An arginine near the start of the bacterial plasmid stabilization protein ParE offers a binder two things to hold: a positive charge at its tip and a long hydrocarbon stem. The binder here is a nanobody, numbered sequentially along its chain, as is the target.

Target: MAHIKLTRRANLDLVAIYDYSTEQWGEHVADEYINGLQNVLLLLQDNPKLLTYNPTISSRFQCFRHQKHWLICETIGDVIIVLTVLHTSMNLLENLKKYEPSLEQEAETLYKRLKN

Starting nanobody: QVQLVESGGGLVQPGGSLRLSCAASGFFLLSYRASWVRQAPGEGFEWVSSIDSWGDTYDGDSAKGRFTTSRDDAKNTLYLQMSNLQPEDTGVYYCATTYEFDDDGTPDSWGQGTQVTVSS

Predicted structure:
């Protein structure tokens, strides 16, 4: 069994997804979508092997798709760190290469704080 | 919208029990430390207890031995089980969340509170 932890960036991404969904489709739709994402995180805790590499998305980070969003993750030990949550319409390969150094630093920083 | 909503307050006799809930919406509690804070009429805020993202609890003096904080991340909800309530426990109970892995410690969100009244 793994432990899911989110970076500050990933949490802010989820808030933005919720806010956007609420604005576009109302709170009921946004609640259902966010609840679905939460259930995916719990599923990954129980089934960490569902996280895989997808070279069309990233050669560096593990990925999992839920509907219109990709969860971008890195596993360190028994912890799955959710680095960011990106919409499927983005140029994911280009964006993740651009942000790779900061995502790696954020993951390392979070992991070190878990050990303290 | 990002919200914390407390519920479960009410009127109870001394020695009684209540279970408070704090439901989060618009964000996930997974990486957040959560705290229960209370305010008696005309008083400042008093920290009651906290629970971290690993499920470890930290109790203030007023909570030790009487109150139990728990979390259910699947339901995105926090709980405060209160027992042996006394009149001095009367007040408005708030939940607050802080992203646990920052140095700041400043709460990101607060609820609107739920009233607890302990009276004969």
């Amino acid at each position: 069994m793994a432990h899911i932890k989110l970076t500050r960036r990933a949490n802010l991404d989820l808030v933005a997804i919720y806010d956007y969904s609420t604005e576009q489709w109302g709170e009921h739709v946004a609640d259902e979508y966010i609840n679905g994402l939460q259930n995916v995180l719990l599923l990954l805790q129980d089934n960490p092997k569902l996280l895989t590499y997808n070279p069309t998305i990233s050669s560096r980070f593990q990925c999992f798709r839920h509907q219109k969003h990709w969860l971008i993750c890195e596993t360190i030990g028994d912890v799955i760190i959710v680095l960011t949550v990106l919409h499927t319409s983005m140029n994911l390969l280009e964006n993740l290469k651009k942000y790779e150094p900061s995502l790696e630093q954020e993951a390392e920083t979070l992991y070190k704080r878990l050990k303290n | 919208q990002v919200q914390l909503v407390e519920s479960g307050g009410g009127l109870v006799q001394p020695g009684g029990s209540l279970r408070l809930s704090c439901a989060a919406s618009g964000f996930f509690l997974l990486s957040y430390r959560a705290s229960w804070v209370r305010q008696a009429p005309g008083e400042g805020f008093e920290w009651v207890s906290s629970i971290d993202s690993w499920g470890d609890t930290y109790d203030g003096d007023s909570a030790k031995g009487r109150f139990t904080t728990s979390r259910d991340d699947a339901k995105n909800t926090l709980y405060l089980q209160m027992s042996n309530l006394q009149p001095e426990d009367t007040g408005v109970y708030y939940c607050a969340t802080t992203y646990e892995f920052d140095d700041d410690g400043t709460p990101d969100s607060w609820g609107q509170g739920t009233q607890v009244t302990v009276s004969s």

All structures and binding outcomes here are computed, and none comes from an experiment. Each variant is built on the best design so far and compared with it.

What does Y99->D do in the nanobody's third binding loop, CDR3? Predicted binding is greatly reduced. The tyrosine hydrogen-bonds to the backbone of target L6 and R8 and rests against T7 and R8. Aspartate yields no reliable model of the complex, and is probably too short to do the same job.

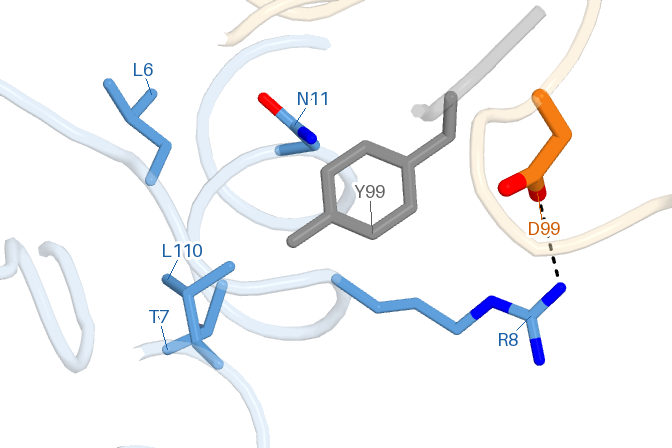
Y99->D beside target L6, T7, R8, N11 and L110, with the old side chain gray, the new one orange and target residues blue. Dashes in these pictures mark polar contacts in a single prediction; only those that persist from model to model count as bonds in the text.

How does the longer acid fare, in Y99->E? Again, predicted binding is sharply reduced, with no trustworthy pose. Glutamate could in principle pair with target R8, but charge seems a poor substitute for the ring and hydroxyl.

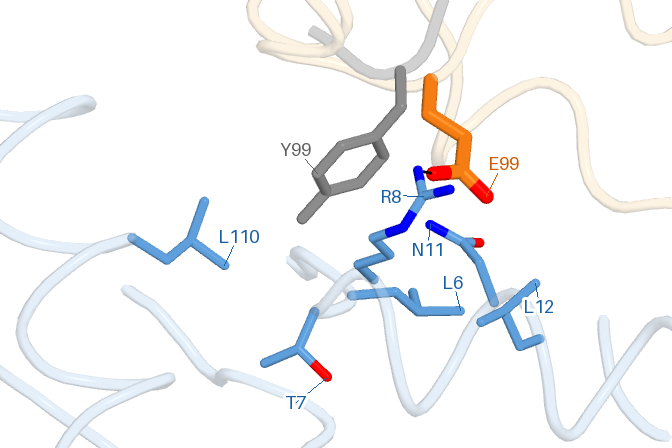
Y99->E near target L6, T7, R8, N11 and L110.

And a nonpolar side chain, Y99->L? Predicted binding is reduced, though less severely. The pose remains uncertain; leucine offers packing surface but cannot make tyrosine's side-chain hydrogen bonds.

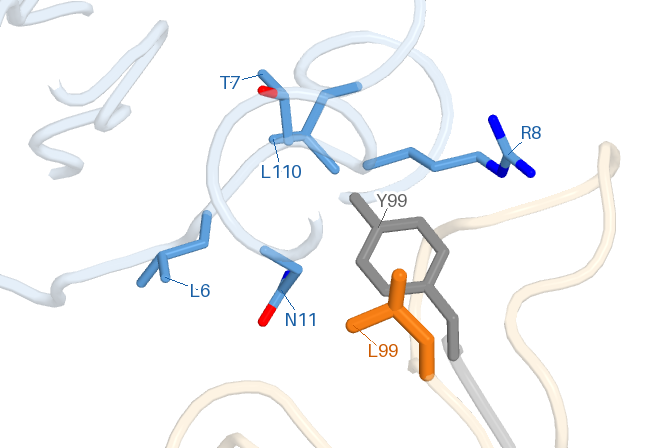
Y99->L with target L6, T7, R8, N11 and L110.

What follows from W54->L in CDR2 together with D102->P in CDR3? The pair greatly reduces predicted binding. W54 lies against target H3, K5 and L114, while D102 forms a salt bridge with R8. The variant shrinks one and removes the other's charge, and cannot be placed reliably. Either swap could be responsible.

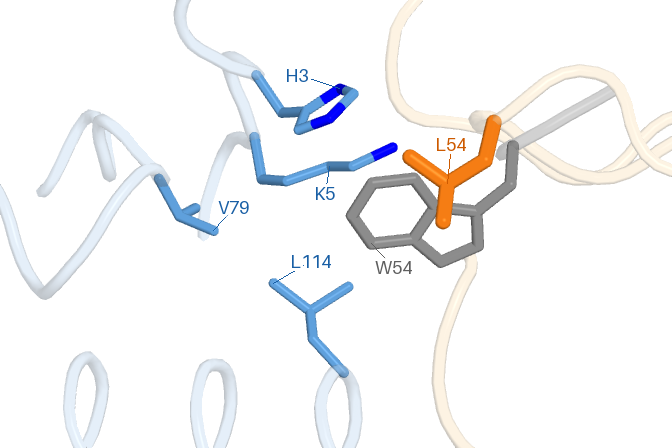
W54->L among target H3, K5, V79 and L114.

What about Y99->R? Predicted binding is much reduced, again without a dependable pose. Arginine has reach and can donate hydrogen bonds, but its charge may be repelled by target R8.

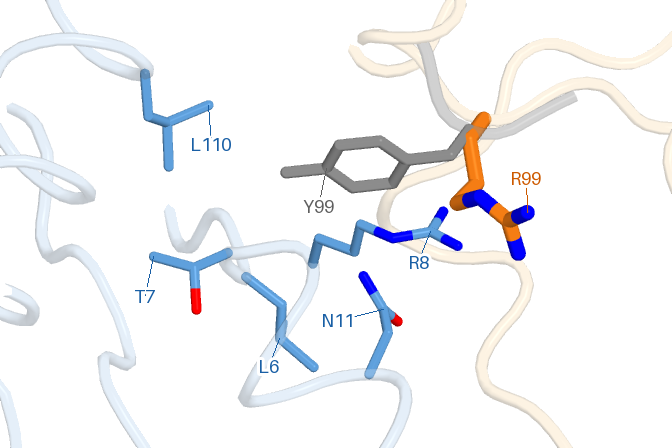
Y99->R next to target L6, T7, R8, N11 and L110.

In CDR1, what is the effect of F28->I? Predicted binding is improved, and this becomes the best design so far. Isoleucine touches the same target residues as phenylalanine: L14, I34, L37, Q38 and L41. The contacts alone do not explain the gain, though a smaller, branched side chain may fit this mostly nonpolar helical patch more comfortably.

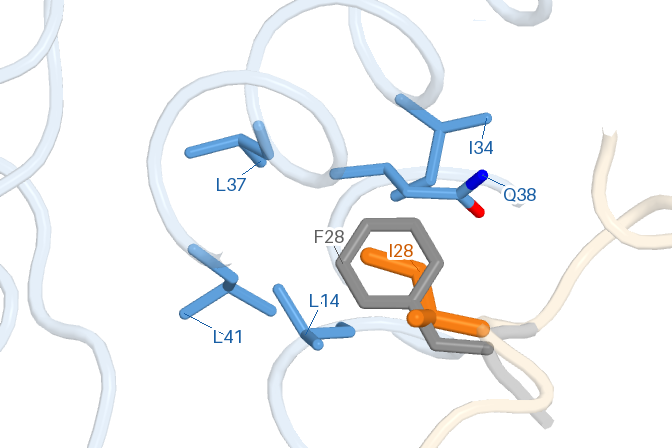
F28->I against target L14, I34, L37, Q38 and L41.

What happens when I28->E is combined with F101->Y? Predicted binding is heavily reduced, and no credible pose emerges. Glutamate brings a charge to the patch that I28 occupies. Tyrosine adds a hydroxyl where the CDR3 residue F101 meets target K5, L110 and L114. Both could be costly to bury, and their effects cannot be separated.

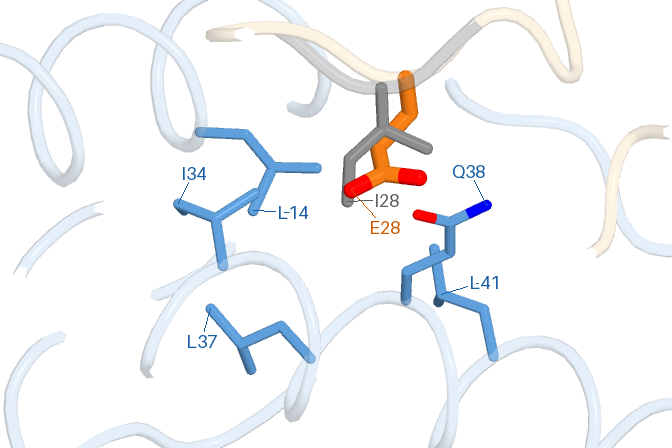
I28->E by target L14, I34, L37, Q38 and L41.

What comes of G105->N in CDR3? It improves predicted binding and is carried forward. Neither residue steadily touches the target, but the binder's D102 gains a backbone hydrogen bond to target R113. Asparagine, being less flexible than glycine, may help shape the loop.

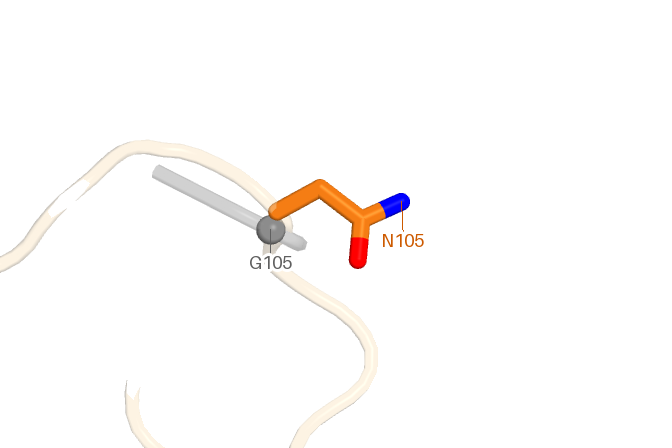
G105->N, with no target residue close enough to be drawn.

How about shortening an acid in the same loop, E100->D? Predicted binding is essentially unchanged, so E100 stays. Neither acid has a lasting target contact. The bond from D102 to target R113 disappears, suggesting that it does not explain the previous gain by itself.

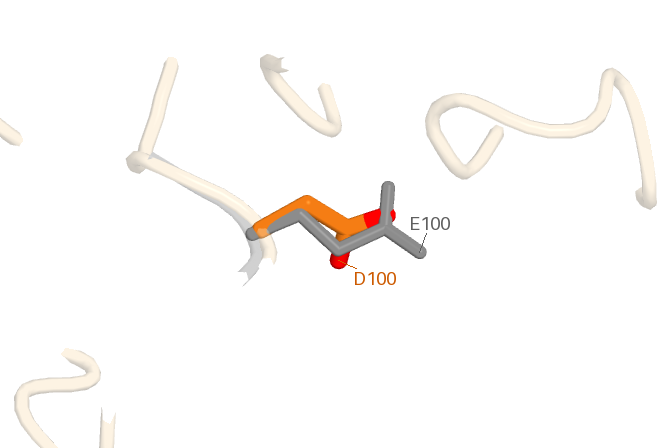
E100->D, with no target residue within drawing range.

Where do Y99->H and F101->L lead together? To greatly reduced predicted binding. Histidine contacts target N11 instead of L6, T7 and R8. Leucine keeps L110 and R113 but loses K5 and L114. Elsewhere, binder V2 leaves target V15, and binder D108 loses its salt bridge to R8. This variant alone cannot divide the blame.

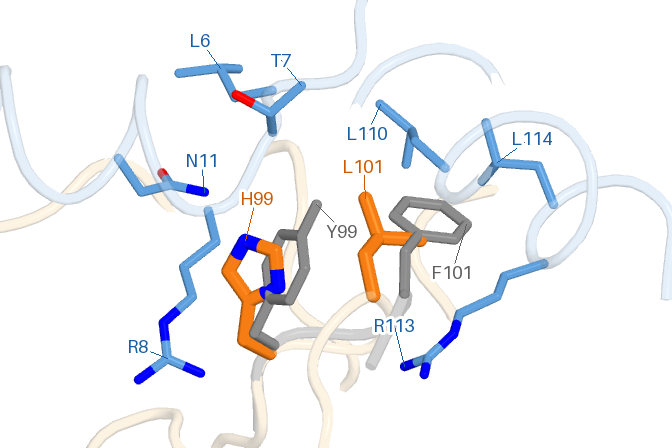
Y99->H and F101->L with target L6, T7, R8, N11, L110, R113 and L114.

What does Y99->I do? Predicted binding is strongly reduced. Isoleucine touches only target N11, giving up all of tyrosine's contacts, and binder F101 loses K5. New backbone hydrogen bonds from framework residues Q1 and A74 do not compensate. Tyrosine's combination of ring, reach and hydroxyl appears hard to replace.

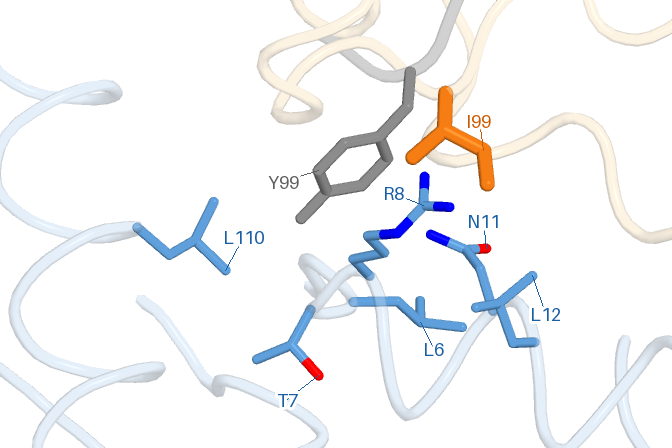
Y99->I near target L6, T7, R8, N11 and L110.

How does a larger ring fare, in F101->W? It reduces predicted binding. Tryptophan keeps phenylalanine's contacts with target K5, L110, R113 and L114, and only the backbone bond from D102 to R113 is lost. That hardly explains the result, but the extra bulk may fit less well.

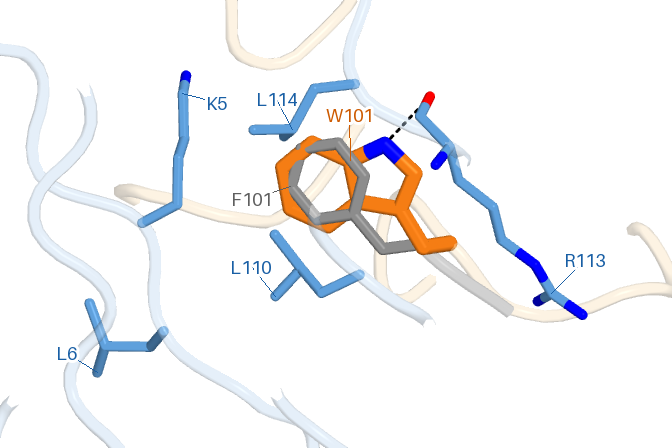
F101->W among target K5, L6, L110, R113 and L114.

And F101->L alone? Predicted binding is reduced by a wide margin. Leucine holds target L110 and R113 but no longer reaches K5 or L114. Binder Y99 also stops packing against L6, and D102 loses its bond to R113. Phenylalanine thus seems well sized for this space, and this swap could account for much of the loss seen alongside Y99->H.

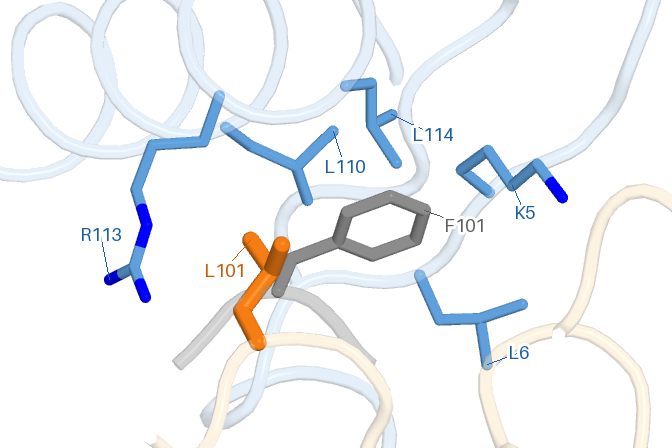
F101->L among target K5, L6, L110, R113 and L114.

What results from L30->W in CDR1 with D108->N in CDR3? Predicted binding is improved, and both swaps are kept. Leucine touches target I4 and L41, whereas tryptophan also covers L42 and Q45. Asparagine gives up the salt bridge to R8. Among other shifts, binder I28 trades L41 for L6, and N76 gains a hydrogen bond to Q38. Broader packing is a plausible cause, although neither swap is tested alone on the previous design.

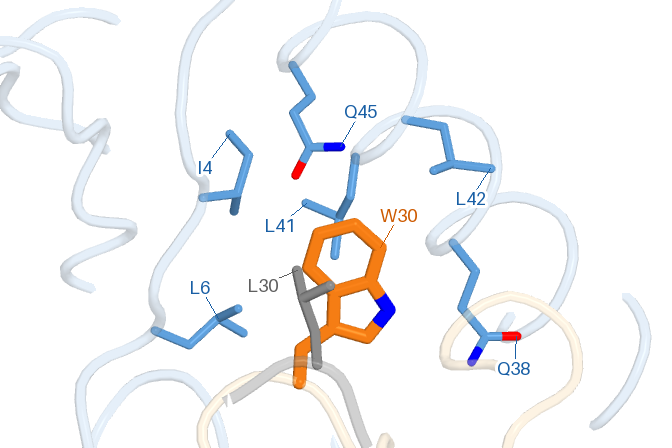
L30->W with target I4, L6, Q38, L41, L42 and Q45.

What about Y32->F in CDR1 plus D103->L in CDR3? Together they greatly reduce predicted binding. Phenylalanine still rests on target N11, as tyrosine does. Leucine only grazes R113, ending a salt bridge, and neighbouring D104 loses its salt bridge, backbone hydrogen bond and packing with R8. These losses point toward position 103, without clearing position 32.

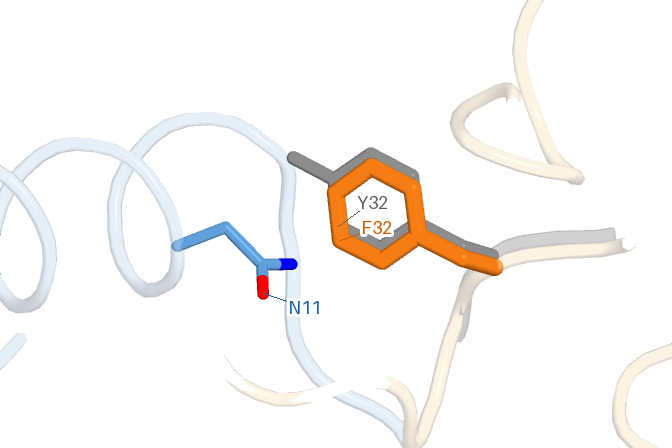
Y32->F beside target N11.

What does W30->F change? Predicted binding is reduced. Phenylalanine keeps target L41 and L42 and picks up L6, but loses I4 and Q45, while binder I28 loses L6. With N108 held constant, this supports the idea that tryptophan's wider ring helps span the site.

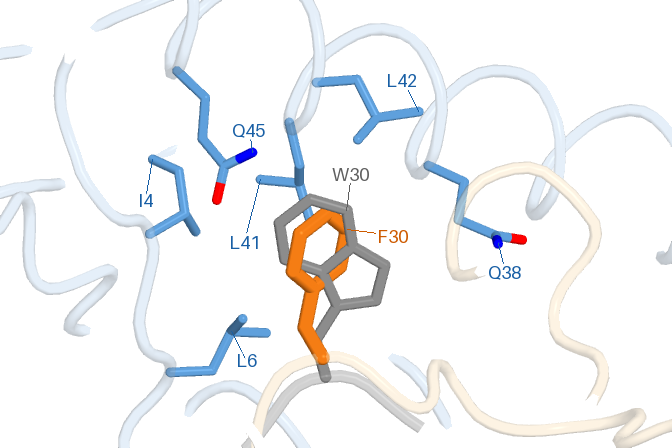
W30->F with target I4, L6, Q38, L41, L42 and Q45.

What happens with G26->L in CDR1? Predicted binding is greatly reduced. Glycine only brushes target V15 and Y18. Leucine packs against Y18, but binder Q1, V2 and I28 lose contacts with D19, V15 and L6, respectively. The added side chain may displace its neighbours or disfavor a backbone shape that glycine allows.

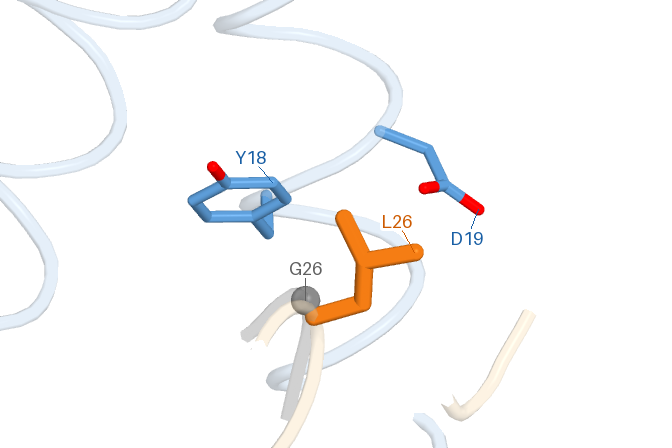
G26->L near target Y18 and D19.

The best design overall carries F28->I, L30->W, G105->N and D108->N. Its interface is modelled with confidence, and its predicted binding is greatly improved over the start.

Final nanobody: QVQLVESGGGLVQPGGSLRLSCAASGFILWSYRASWVRQAPGEGFEWVSSIDSWGDTYDGDSAKGRFTTSRDDAKNTLYLQMSNLQPEDTGVYYCATTYEFDDDNTPNSWGQGTQVTVSS

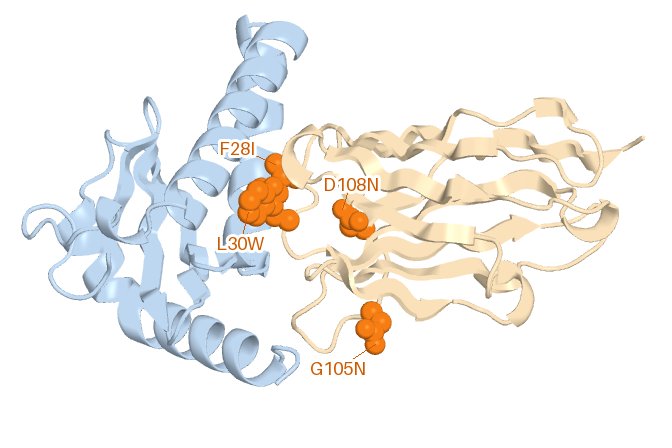
The final complex, with the target pale blue, the binder pale orange and side chains that differ from the start as orange spheres.

For this target, the predictions favor well-fitted nonpolar side chains in CDR1: isoleucine at 28 against target L6, L14, I34 and Q38, and tryptophan at 30 across I4, L41, L42 and Q45. In CDR3 they favor tyrosine at 99, bonded to the backbone of L6 and R8, and phenylalanine at 101, between K5, L110, R113 and L114. Binder W54 covers H3, K5, L114 and K115, though its importance is never isolated.

Around this core, the modelled interface pairs binder acids with target bases: D102 and D104 with R8, D103 with R113, and D52 and D56 with K115. Asparagine is favored over glycine at 105 and accommodated at 108. The predictions argue against replacing Y99, resizing F101, shrinking W30 or adding bulk at G26. More tentatively, since the evidence comes from paired swaps, they discourage a charge at 28 and the removal of the acids at 102 and 103.